# Fitting a nanobody to an acidic, helical surface

A surface that mixes carboxylates with hydrocarbon poses a chemical dilemma. Covering its nonpolar side chains is favorable, but stripping water from the neighboring acids is costly unless the binder supplies polar partners. The site considered here is such a surface, formed by helices and loops of a Streptococcus DNA processing protein A sterile alpha motif domain-containing protein.

Target sequence: MDNFDIYKLKTAGLTNQQVINVLEYAEIREKELSVKDMAVVSECRNPALFIEKYLQLDDDLLRQEFEKFPSFSILEDVYPWDLSEIYNPPVLLFIKVIWIC

Starting nanobody (VHH, 125 residues): QVQLVESGGGLVQAGGSLRLACIASGRDIRLKISAWFRQAPGKEREFVAAILWLSGMAYYGESVKGRFTISRDNAKNTVYLQMNRLKPEDTAVYFCAASRKYLKHYDDEKKYAFWGQGTQVTVSS

A model of the two together, with the target as the first chain:
Amino acid sequence: MDNFDIYKLKTAGLTNQQVINVLEYAEIREKELSVKDMAVVSECRNPALFIEKYLQLDDDLLRQEFEKFPSFSILEDVYPWDLSEIYNPPVLLFIKVIWIC
Amino acid sequence: QVQLVESGGGLVQAGGSLRLACIASGRDIRLKISAWFRQAPGKEREFVAAILWLSGMAYYGESVKGRFTISRDNAKNTVYLQMNRLKPEDTAVYFCAASRKYLKHYDDEKKYAFWGQGTQVTVSS
């Protein structure tokens, strides 16, 4: 799963912990996960609502929003280690750099 | 690098319980998966349980499923193995193993980079 996939899961209403459940499971499986598989593995409280929201998302429009800022995930080495150890760590961080002349 | 130190082994009667701990220390720990393996005298090392550090998702060998529970404490860099309803056939040296990489074959001992020295568990009848 790449950072856009993570962004889509968050947009479909999964919490950081629920996305982490899906992310780690995907790392140890070779098989691509269906939206139903992701609902089960996430342990989200309303799988039907998640599936509905996920299937309604327009990938092209969502990618336009996603690509406004560079990002890195909790799985990447650049992710602050101490932040990954807190309760419910943010799964995706966006870099917003303001250059001042 | 990463050093793993097991504790909590000992002698217990059949039907009893023990809790093993494995403390990770060192530079840049960043573990993705940890596991317990065990080796009885004259036998090959056997997969017991594995846990993913971020989610806490756990996997078990068939012979221990329902009796053993693996858990972790991210703040203490510690993995635990709660062993309940112990049987004489659980007698073995228990080893903690860990990896900085995700492992599709988490039950394959050859895939783990870091190992503890082992702790003896003896279950008497």
């Amino acid at each position: 799963m790449d950072n856009f996939d993570i962004y889509k899961l968050k947009t479909a209403g999964l919490t950081n912990q629920q996305v982490i459940n899906v992310l780690e499971y995907a790392e140890i499986r070779e098989k691509e996960l269906s939206v139903k598989d992701m609902a089960v593995v996430s342990e989200c409280r309303n799988p039907a609502l998640f599936i509905e929201k996920y299937l309604q998302l327009d990938d092209d429009l969502l990618r336009q929003e996603f690509e406004k800022f560079p990002s890195f995930s909790i799985l990447e080495d650049v992710y602050p280690w101490d932040l990954s150890e807190i309760y419910n760590p943010p799964v995706l961080l966006f870099i917003k750099v303001i250059w001042i002349c | 690098q990463v050093q793993l130190v097991e504790s909590g082994g000992g002698l217990v009667q059949a039907g009893g319980s023990l809790r093993l701990a494995c403390i990770a220390s060192g530079r840049d720990i960043r573990l993705k998966i940890s596991a317990w393996f065990r080796q009885a005298p004259g036998k090959e090392r056997e997969f017991v349980a594995a846990i993913l550090w971020l989610s806490g998702m756990a996997y078990y060998g068939e012979s221990v499923k329902g009796r053993f529970t693996i858990s972790r404490d991210n703040a203490k860099n510690t993995v635990y193995l709660q062993m309940n309803r112990l049987k004489p056939e659980d007698t073995a040296v228990y080893f903690c193993a860990a990896s900085r990489k995700y492992l599709k074959h988490y039950d394959d001992e050859k895939k783990y980079a870091f190992w503890g020295q082992g702790t003896q568990v003896t279950v008497s009848s």

All structures and binding outcomes described here come from a structure prediction model, not from measurement. Residues are numbered sequentially along each chain, without an antibody numbering scheme. Each step makes one or more swaps in the nanobody and is compared with the baseline, the best design up to that point.

## Step 1: p.Leu52Ile

Leu52, in the binder's CDR2, rests against target Glu24 and Ile28. With isoleucine, predicted binding is sharply reduced, and the starting design remains the baseline. The model finds no reliable pose. Since the two residues are isomers, shape probably matters here: isoleucine branches closer to the backbone.

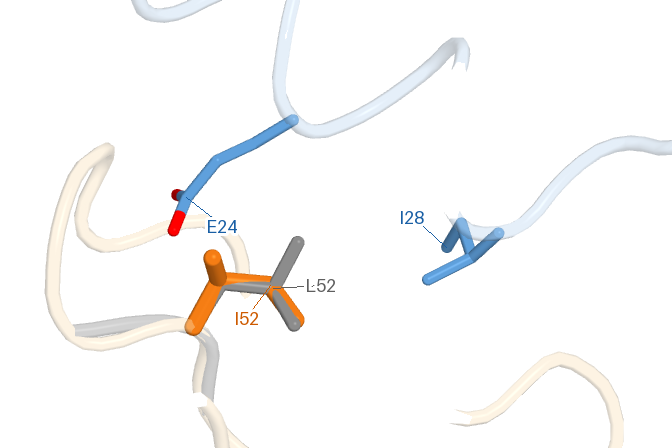
p.Leu52Ile laid onto the baseline's pose beside target Glu24 and Ile28, with the old side chain gray, the new one orange and target residues blue. The close-ups each come from a single predicted structure, whose polar contacts are dashed; the description keeps to bonds found in a majority of the models.

## Step 2: p.Leu52Arg/p.Tyr106Lys

The same leucine is replaced together with CDR3 Tyr106, which only grazes target Ile28. The variant is far less likely to bind, by the model, and is dropped. It has no dependable pose. Both swaps bring charge near a nonpolar side chain, but their effects cannot be separated here.

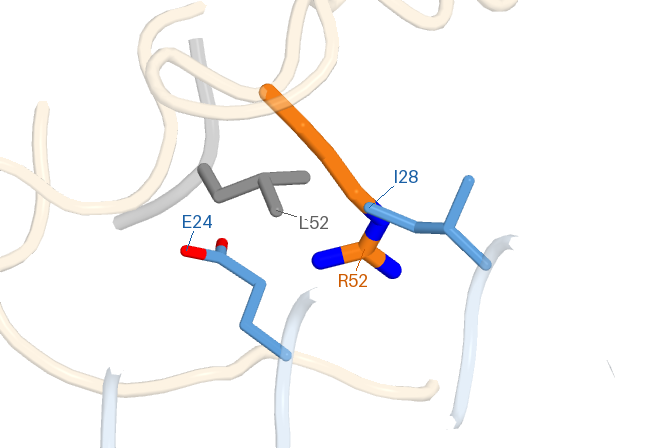
The p.Leu52Arg swap with target Glu24 and Ile28.

## Step 3: p.Leu52Arg

Arginine now replaces Leu52 alone, at its contact with target Glu24 and Ile28. Predicted binding is again greatly reduced, with no convincing pose, so this swap suffices for the loss. Nearby acids apparently cannot compensate for losing leucine's fit, and the baseline stands.

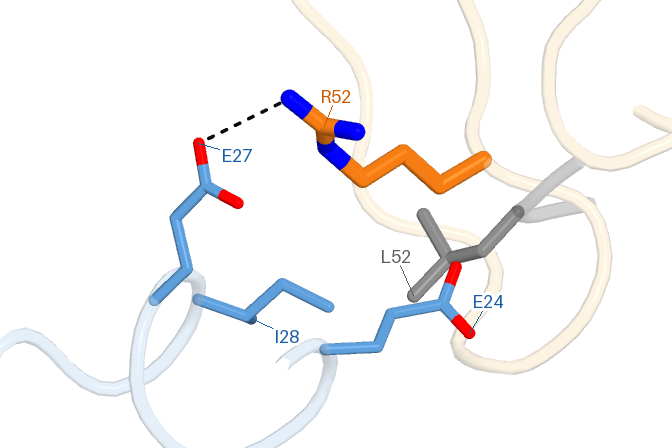
The p.Leu52Arg swap with target Glu24, Glu27 and Ile28.

## Step 4: p.Arg30Ile/p.Leu54His

CDR1 Arg30 hydrogen-bonds to the backbone of target Asp77 and lies against Trp81. CDR2 Leu54 touches target Ile74 and Glu24, bonding to the latter through its backbone. The pair leaves predicted binding much reduced and is discarded. No trustworthy pose emerges. Isoleucine cannot donate arginine's hydrogen bond, and histidine brings polarity to a partly greasy patch; either could be responsible.

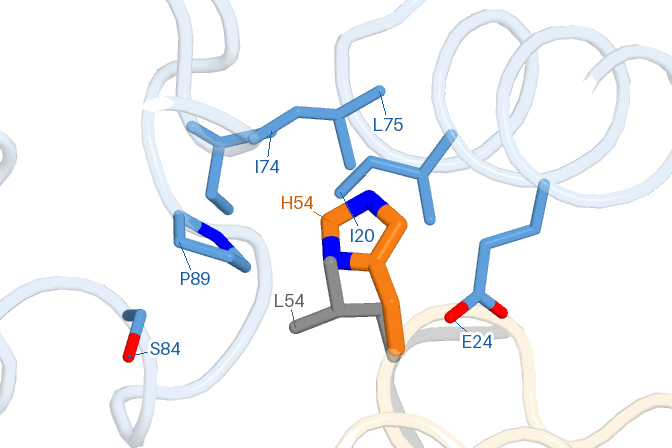
p.Leu54His laid onto the baseline's pose among target Ile20, Glu24, Ile74 and Leu75.

## Step 5: p.Arg30Pro/p.Ser55Tyr/p.Tyr59Trp

Besides Arg30, with its hold on target Asp77 and Trp81, two CDR2 residues change. Ser55 bonds to target Glu24 through both side chain and backbone, while Tyr59 leans on target Ile28. By the model, binding becomes far less likely, and none of the swaps is kept. The pose is uncertain, perhaps because proline constrains CDR1 or the larger rings crowd the interface.

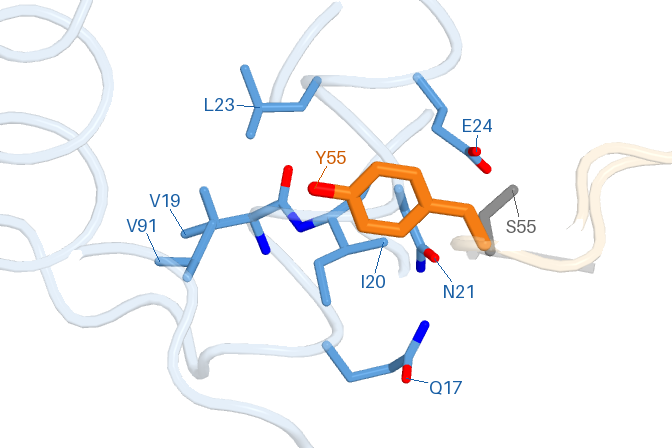
p.Ser55Tyr laid onto the baseline's pose near target Ile20, Asn21 and Glu24.

## Step 6: p.Lys104Leu

CDR3 Lys104 lies along target Ile28 and forms a salt bridge with target Glu30. Leucine brings a large reduction in predicted binding, so lysine stays. The complex cannot be placed with confidence. Leucine keeps the hydrocarbon but offers the carboxylate no polar partner, which plausibly explains the loss.

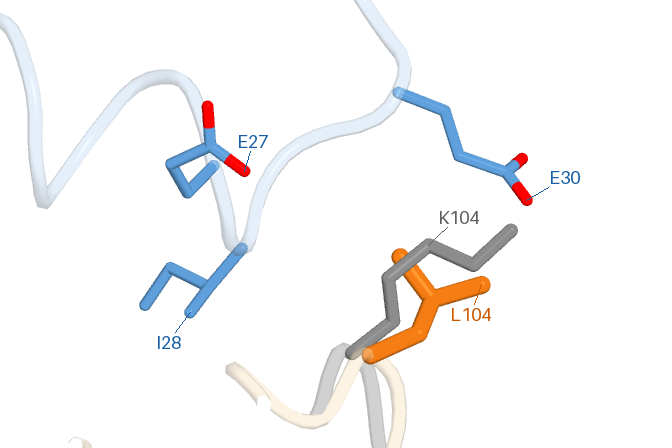
p.Lys104Leu laid onto the baseline's pose beside target Glu27, Ile28 and Glu30.

## Step 7: p.Tyr102Glu

CDR3 Tyr102 hydrogen-bonds to target Glu24 and nestles against that residue, Glu27, Ile28 and Leu75. The glutamate variant is much less likely to bind, by the model, and is set aside. No firm pose results. The swap removes a broad ring and adds negative charge beside target acids, both likely liabilities.

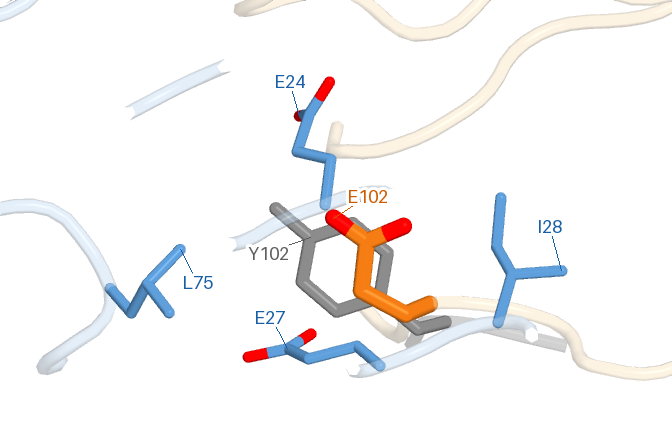
The p.Tyr102Glu swap with target Glu24, Glu27, Ile28 and Leu75.

## Step 8: p.Arg100Gln

Arg100, also in CDR3, has no persistent contact with the target. With glutamine, predicted binding is improved, and this variant becomes the baseline. Gln100 makes no steady contact either, although binder Leu54 now packs against target Ile20 instead of Glu24. The contacts do not explain the gain, which may be an indirect effect on loop conformation.

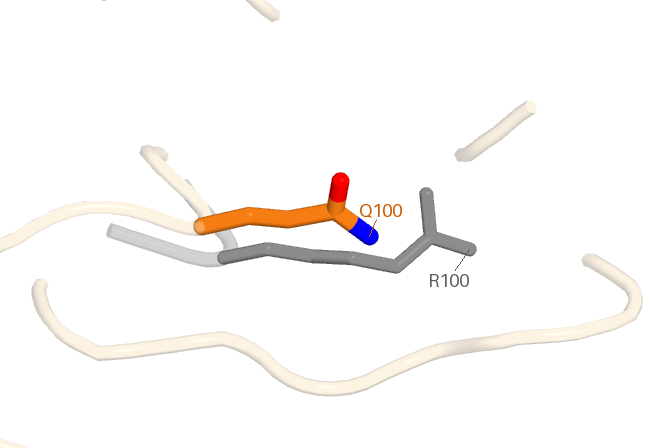
The p.Arg100Gln swap, with no target residue close enough to be drawn.

## Step 9: p.Tyr102Gln

Tyr102, seated among target Glu24, Glu27, Ile28 and Leu75, now gives way to a neutral amide. Predicted binding is steeply reduced, and tyrosine is retained. Once more there is no reliable pose. Charge repulsion therefore cannot be the whole story at this position; the ring's packing and the placement of its hydroxyl probably matter.

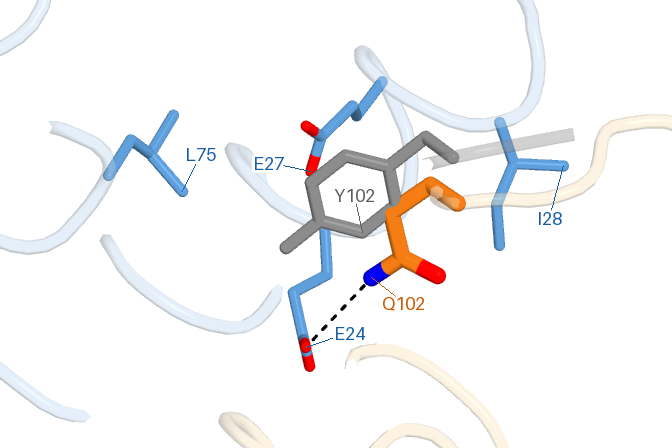
The p.Tyr102Gln swap with target Glu24, Glu27, Ile28 and Leu75.

## Step 10: p.Leu54Phe/p.Gly56Phe/p.Lys104Arg

In the current baseline, Leu54 touches target Ile20 and Ile74 and bonds through its backbone to Glu24. CDR2 Gly56 scarcely reaches target Glu24, and Lys104 rests on target Ile28. The triple variant is more likely to bind, by the model, and all three swaps are carried forward.

Phe54 spreads across target Glu24, Ile74, Leu75, Trp81 and Ser84, while its backbone bonds to Gln17 as well as Glu24. Phe56 remains peripheral, and Arg104 keeps the lysine's contact. In CDR1, Ile29 gains packing on target Trp81, Lys32 on target Leu75, and Arg30 bonds to the backbone of target Tyr79. Better filling of the nonpolar patch by Phe54 is an attractive explanation, although no variant isolates it.

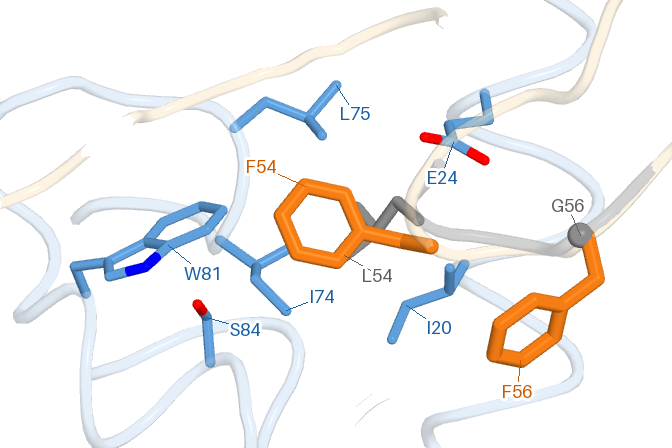
The p.Leu54Phe/p.Gly56Phe swaps with target Ile20, Glu24, Ile74, Leu75, Trp81 and Ser84.

## Step 11: p.Arg30Lys/p.Phe56Gln/p.Arg104Ser

Arg30 now bonds to the backbone of target Asp77 and Tyr79 and packs against Asp77 and Trp81. Phe56 brushes target Glu24, and Arg104 lies on target Ile28. Predicted binding is reduced, leaving the baseline in place.

Lys30 keeps the Asp77 bond and Trp81 contact but misses Tyr79, and binder Ile29 loses its packing on Trp81. Gln56 stays marginal, while Ser104 trades target Ile28 for a hydrogen bond to target Glu30. Lysine may be unable to span the carbonyls as arginine does, though the other swaps could contribute.

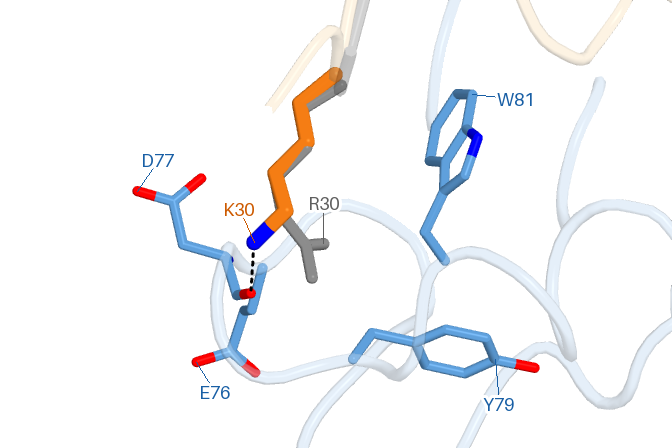
The p.Arg30Lys swap with target Glu76, Asp77, Tyr79 and Trp81.

## Step 12: p.Ile29Tyr/p.Lys32Leu

These CDR1 residues pack against target Trp81 and Leu75, respectively. The model makes the variant far less likely to bind, and it is abandoned. Tyr29 hardly touches Trp81, and Leu32 only skims target Glu24. Binder Arg30 exchanges its bonds to target Asp77 and Tyr79 for one to the Ile74 backbone, and Phe54 picks up target Ile20. The swaps seem to dislodge CDR1 from its usual anchorage.

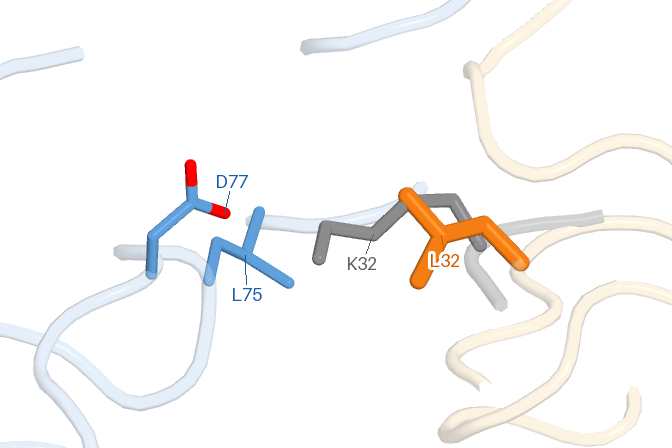
The p.Lys32Leu swap with target Leu75 and Asp77.

## Step 13: p.Leu52Asn/p.Phe54His/p.Arg104Leu

Leu52 and Arg104 both touch target Ile28, and Phe54 covers the patch around target Ile74, Leu75 and Trp81. A large reduction in predicted binding follows, and the baseline holds. The pose is unresolved. CDR2 becomes more polar at nonpolar contacts, but leucine at 104 was damaging alone in step 6, so the cause remains ambiguous.

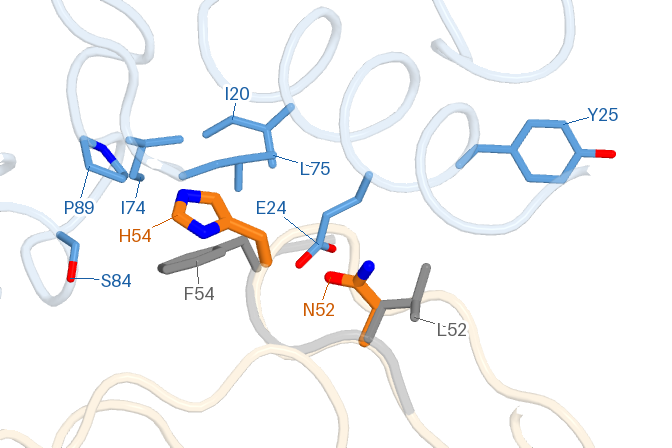
p.Leu52Asn/p.Phe54His laid onto the baseline's pose near target Glu24, Tyr25, Ile74 and Leu75.

## Step 14: p.Arg30Leu

This single swap replaces the arginine that grips the backbone of target Asp77 and Tyr79 and lies against Trp81. The variant is less likely to bind, by the model, so arginine remains. Leu30 still touches Trp81 but makes no hydrogen bonds, and binder Ile29, Trp53 and Phe54 all lose their packing on that tryptophan. Arginine's bonds thus appear to hold neighboring residues against the target.

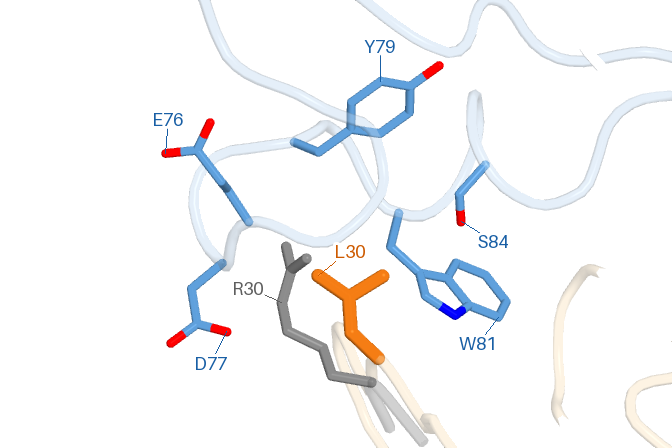
The p.Arg30Leu swap with target Asp77, Tyr79, Trp81 and Ser84.

## Step 15: p.Ile29Tyr/p.Ser55Leu/p.Phe56Pro

Ile29 contacts target Trp81, Ser55 sits against target Asn21 while bonding to Glu24, and Phe56 lies at the margin. Predicted binding is strongly reduced, and the swaps are rejected. No credible pose is found. Losing serine's hydroxyl, restricting the CDR2 turn with proline or enlarging residue 29 could each be responsible.

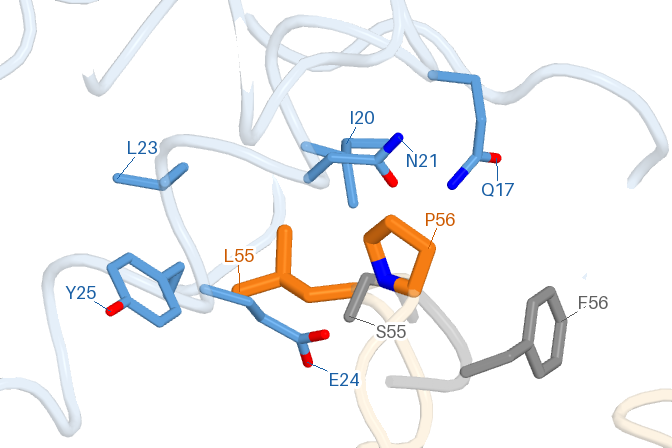
p.Ser55Leu/p.Phe56Pro laid onto the baseline's pose near target Gln17, Asn21, Glu24 and Tyr25.

## Step 16: p.Lys32Asn/p.Ser55Asn/p.Leu103Val

Lys32 touches target Leu75, Ser55 bonds to target Glu24, and CDR3 Leu103 just reaches target Ile28. By the model, this combination is much less likely to bind, and the baseline is kept. The pose again lacks confidence. Asparagine can donate hydrogen bonds but may be too large for serine's place, an inference the accompanying swaps leave open.

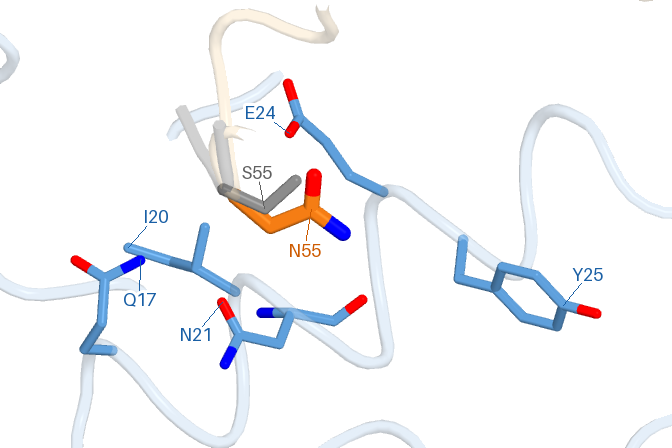
p.Ser55Asn laid onto the baseline's pose near target Ile20, Asn21, Glu24 and Tyr25.

## Step 17: p.Phe54Trp/p.Arg104Tyr

Phe54 occupies the patch lined by target Ile74, Leu75 and Trp81, while Arg104 rests on target Ile28. Predicted binding is heavily reduced, and neither swap survives. The model settles on no clear pose. Tryptophan may overfill the patch, or a rigid ring at 104 may fit poorly.

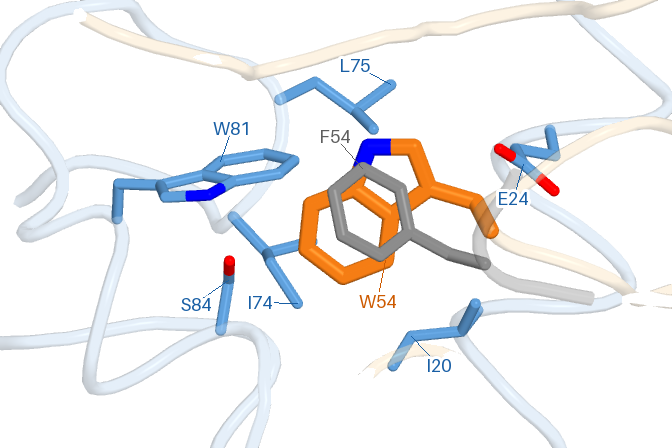
p.Phe54Trp laid onto the baseline's pose among target Ile20, Glu24, Ile74, Leu75, Trp81 and Ser84.

## Step 18: p.Ile29Thr/p.Met57Arg

Ile29 packs on target Trp81, and CDR2 Met57 lies against target Asn21 and Tyr25. Together the swaps improve predicted binding and form the new baseline. Arg57 loses Asn21 but keeps Tyr25 and adds a hydrogen bond to the backbone of target Val41. Thr29 only grazes Trp81, and binder Lys32 leaves target Leu75. The new bond may outweigh the lost packing, but neither swap is tested alone.

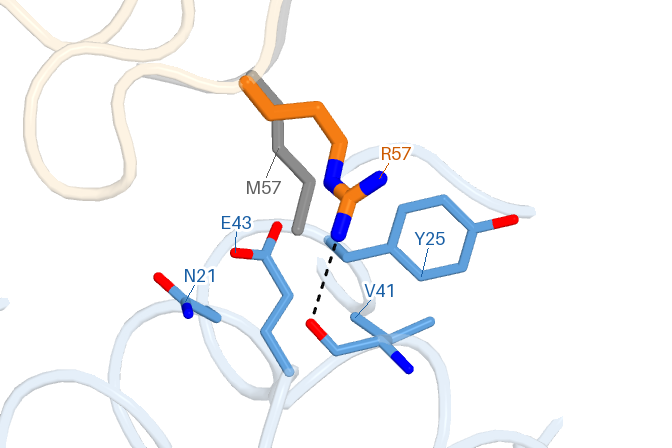
The p.Met57Arg swap with target Asn21, Tyr25, Val41 and Glu43.

## The resulting design

The best design carries p.Ile29Thr/p.Leu54Phe/p.Gly56Phe/p.Met57Arg/p.Arg100Gln/p.Lys104Arg. Its predicted binding is greatly improved over the start, and its modelled interface is confident.

Final sequence: QVQLVESGGGLVQAGGSLRLACIASGRDTRLKISAWFRQAPGKEREFVAAILWFSFRAYYGESVKGRFTISRDNAKNTVYLQMNRLKPEDTAVYFCAASQKYLRHYDDEKKYAFWGQGTQVTVSS

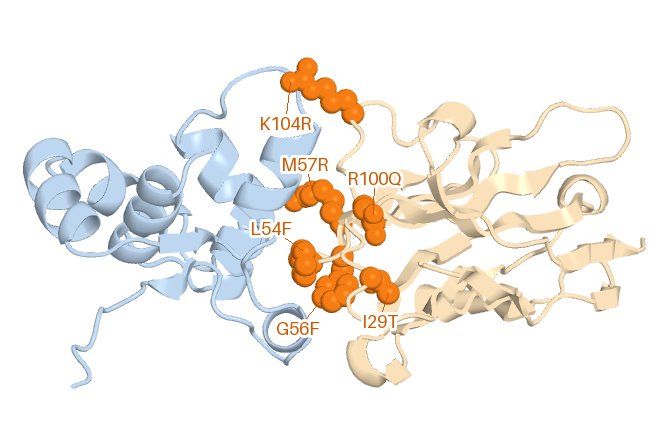
The whole final complex, with the target pale blue, the binder pale orange and side chains that differ from the start as orange spheres.

## What the target asks of a binder

The predictions favor an interface centered on target Glu24 and Ile28. Glu24 accepts hydrogen bonds from the binder's CDR2 backbone and the hydroxyls of Ser55 and Tyr102, while Ile28 is covered by binder Leu52, Tyr59, Tyr102, Arg104 and Tyr106. Single swaps support leucine at 52, tyrosine at 102 and a polar-tipped side chain at 104. Phenylalanine at 54 and serine at 55 are also favored, although that evidence comes from combined swaps.

Around this core, the model favors arginines that pair packing with bonds to the target's backbone: Arg30 reaches Asp77 and Tyr79, Arg57 reaches Val41, and Arg104 reaches Arg29. Binder Trp53 and framework Arg72 also engage target Glu85.

The predictions discourage reshaping Leu52, removing the ring at 102 and placing leucine at 30 or 104. More tentatively, they disfavor enlarging residues 29 or 55, and histidine or tryptophan at 54. Positive charge is no general remedy on this acidic surface, since predicted binding is reduced by adding arginine at 52 and improved by removing it at 100.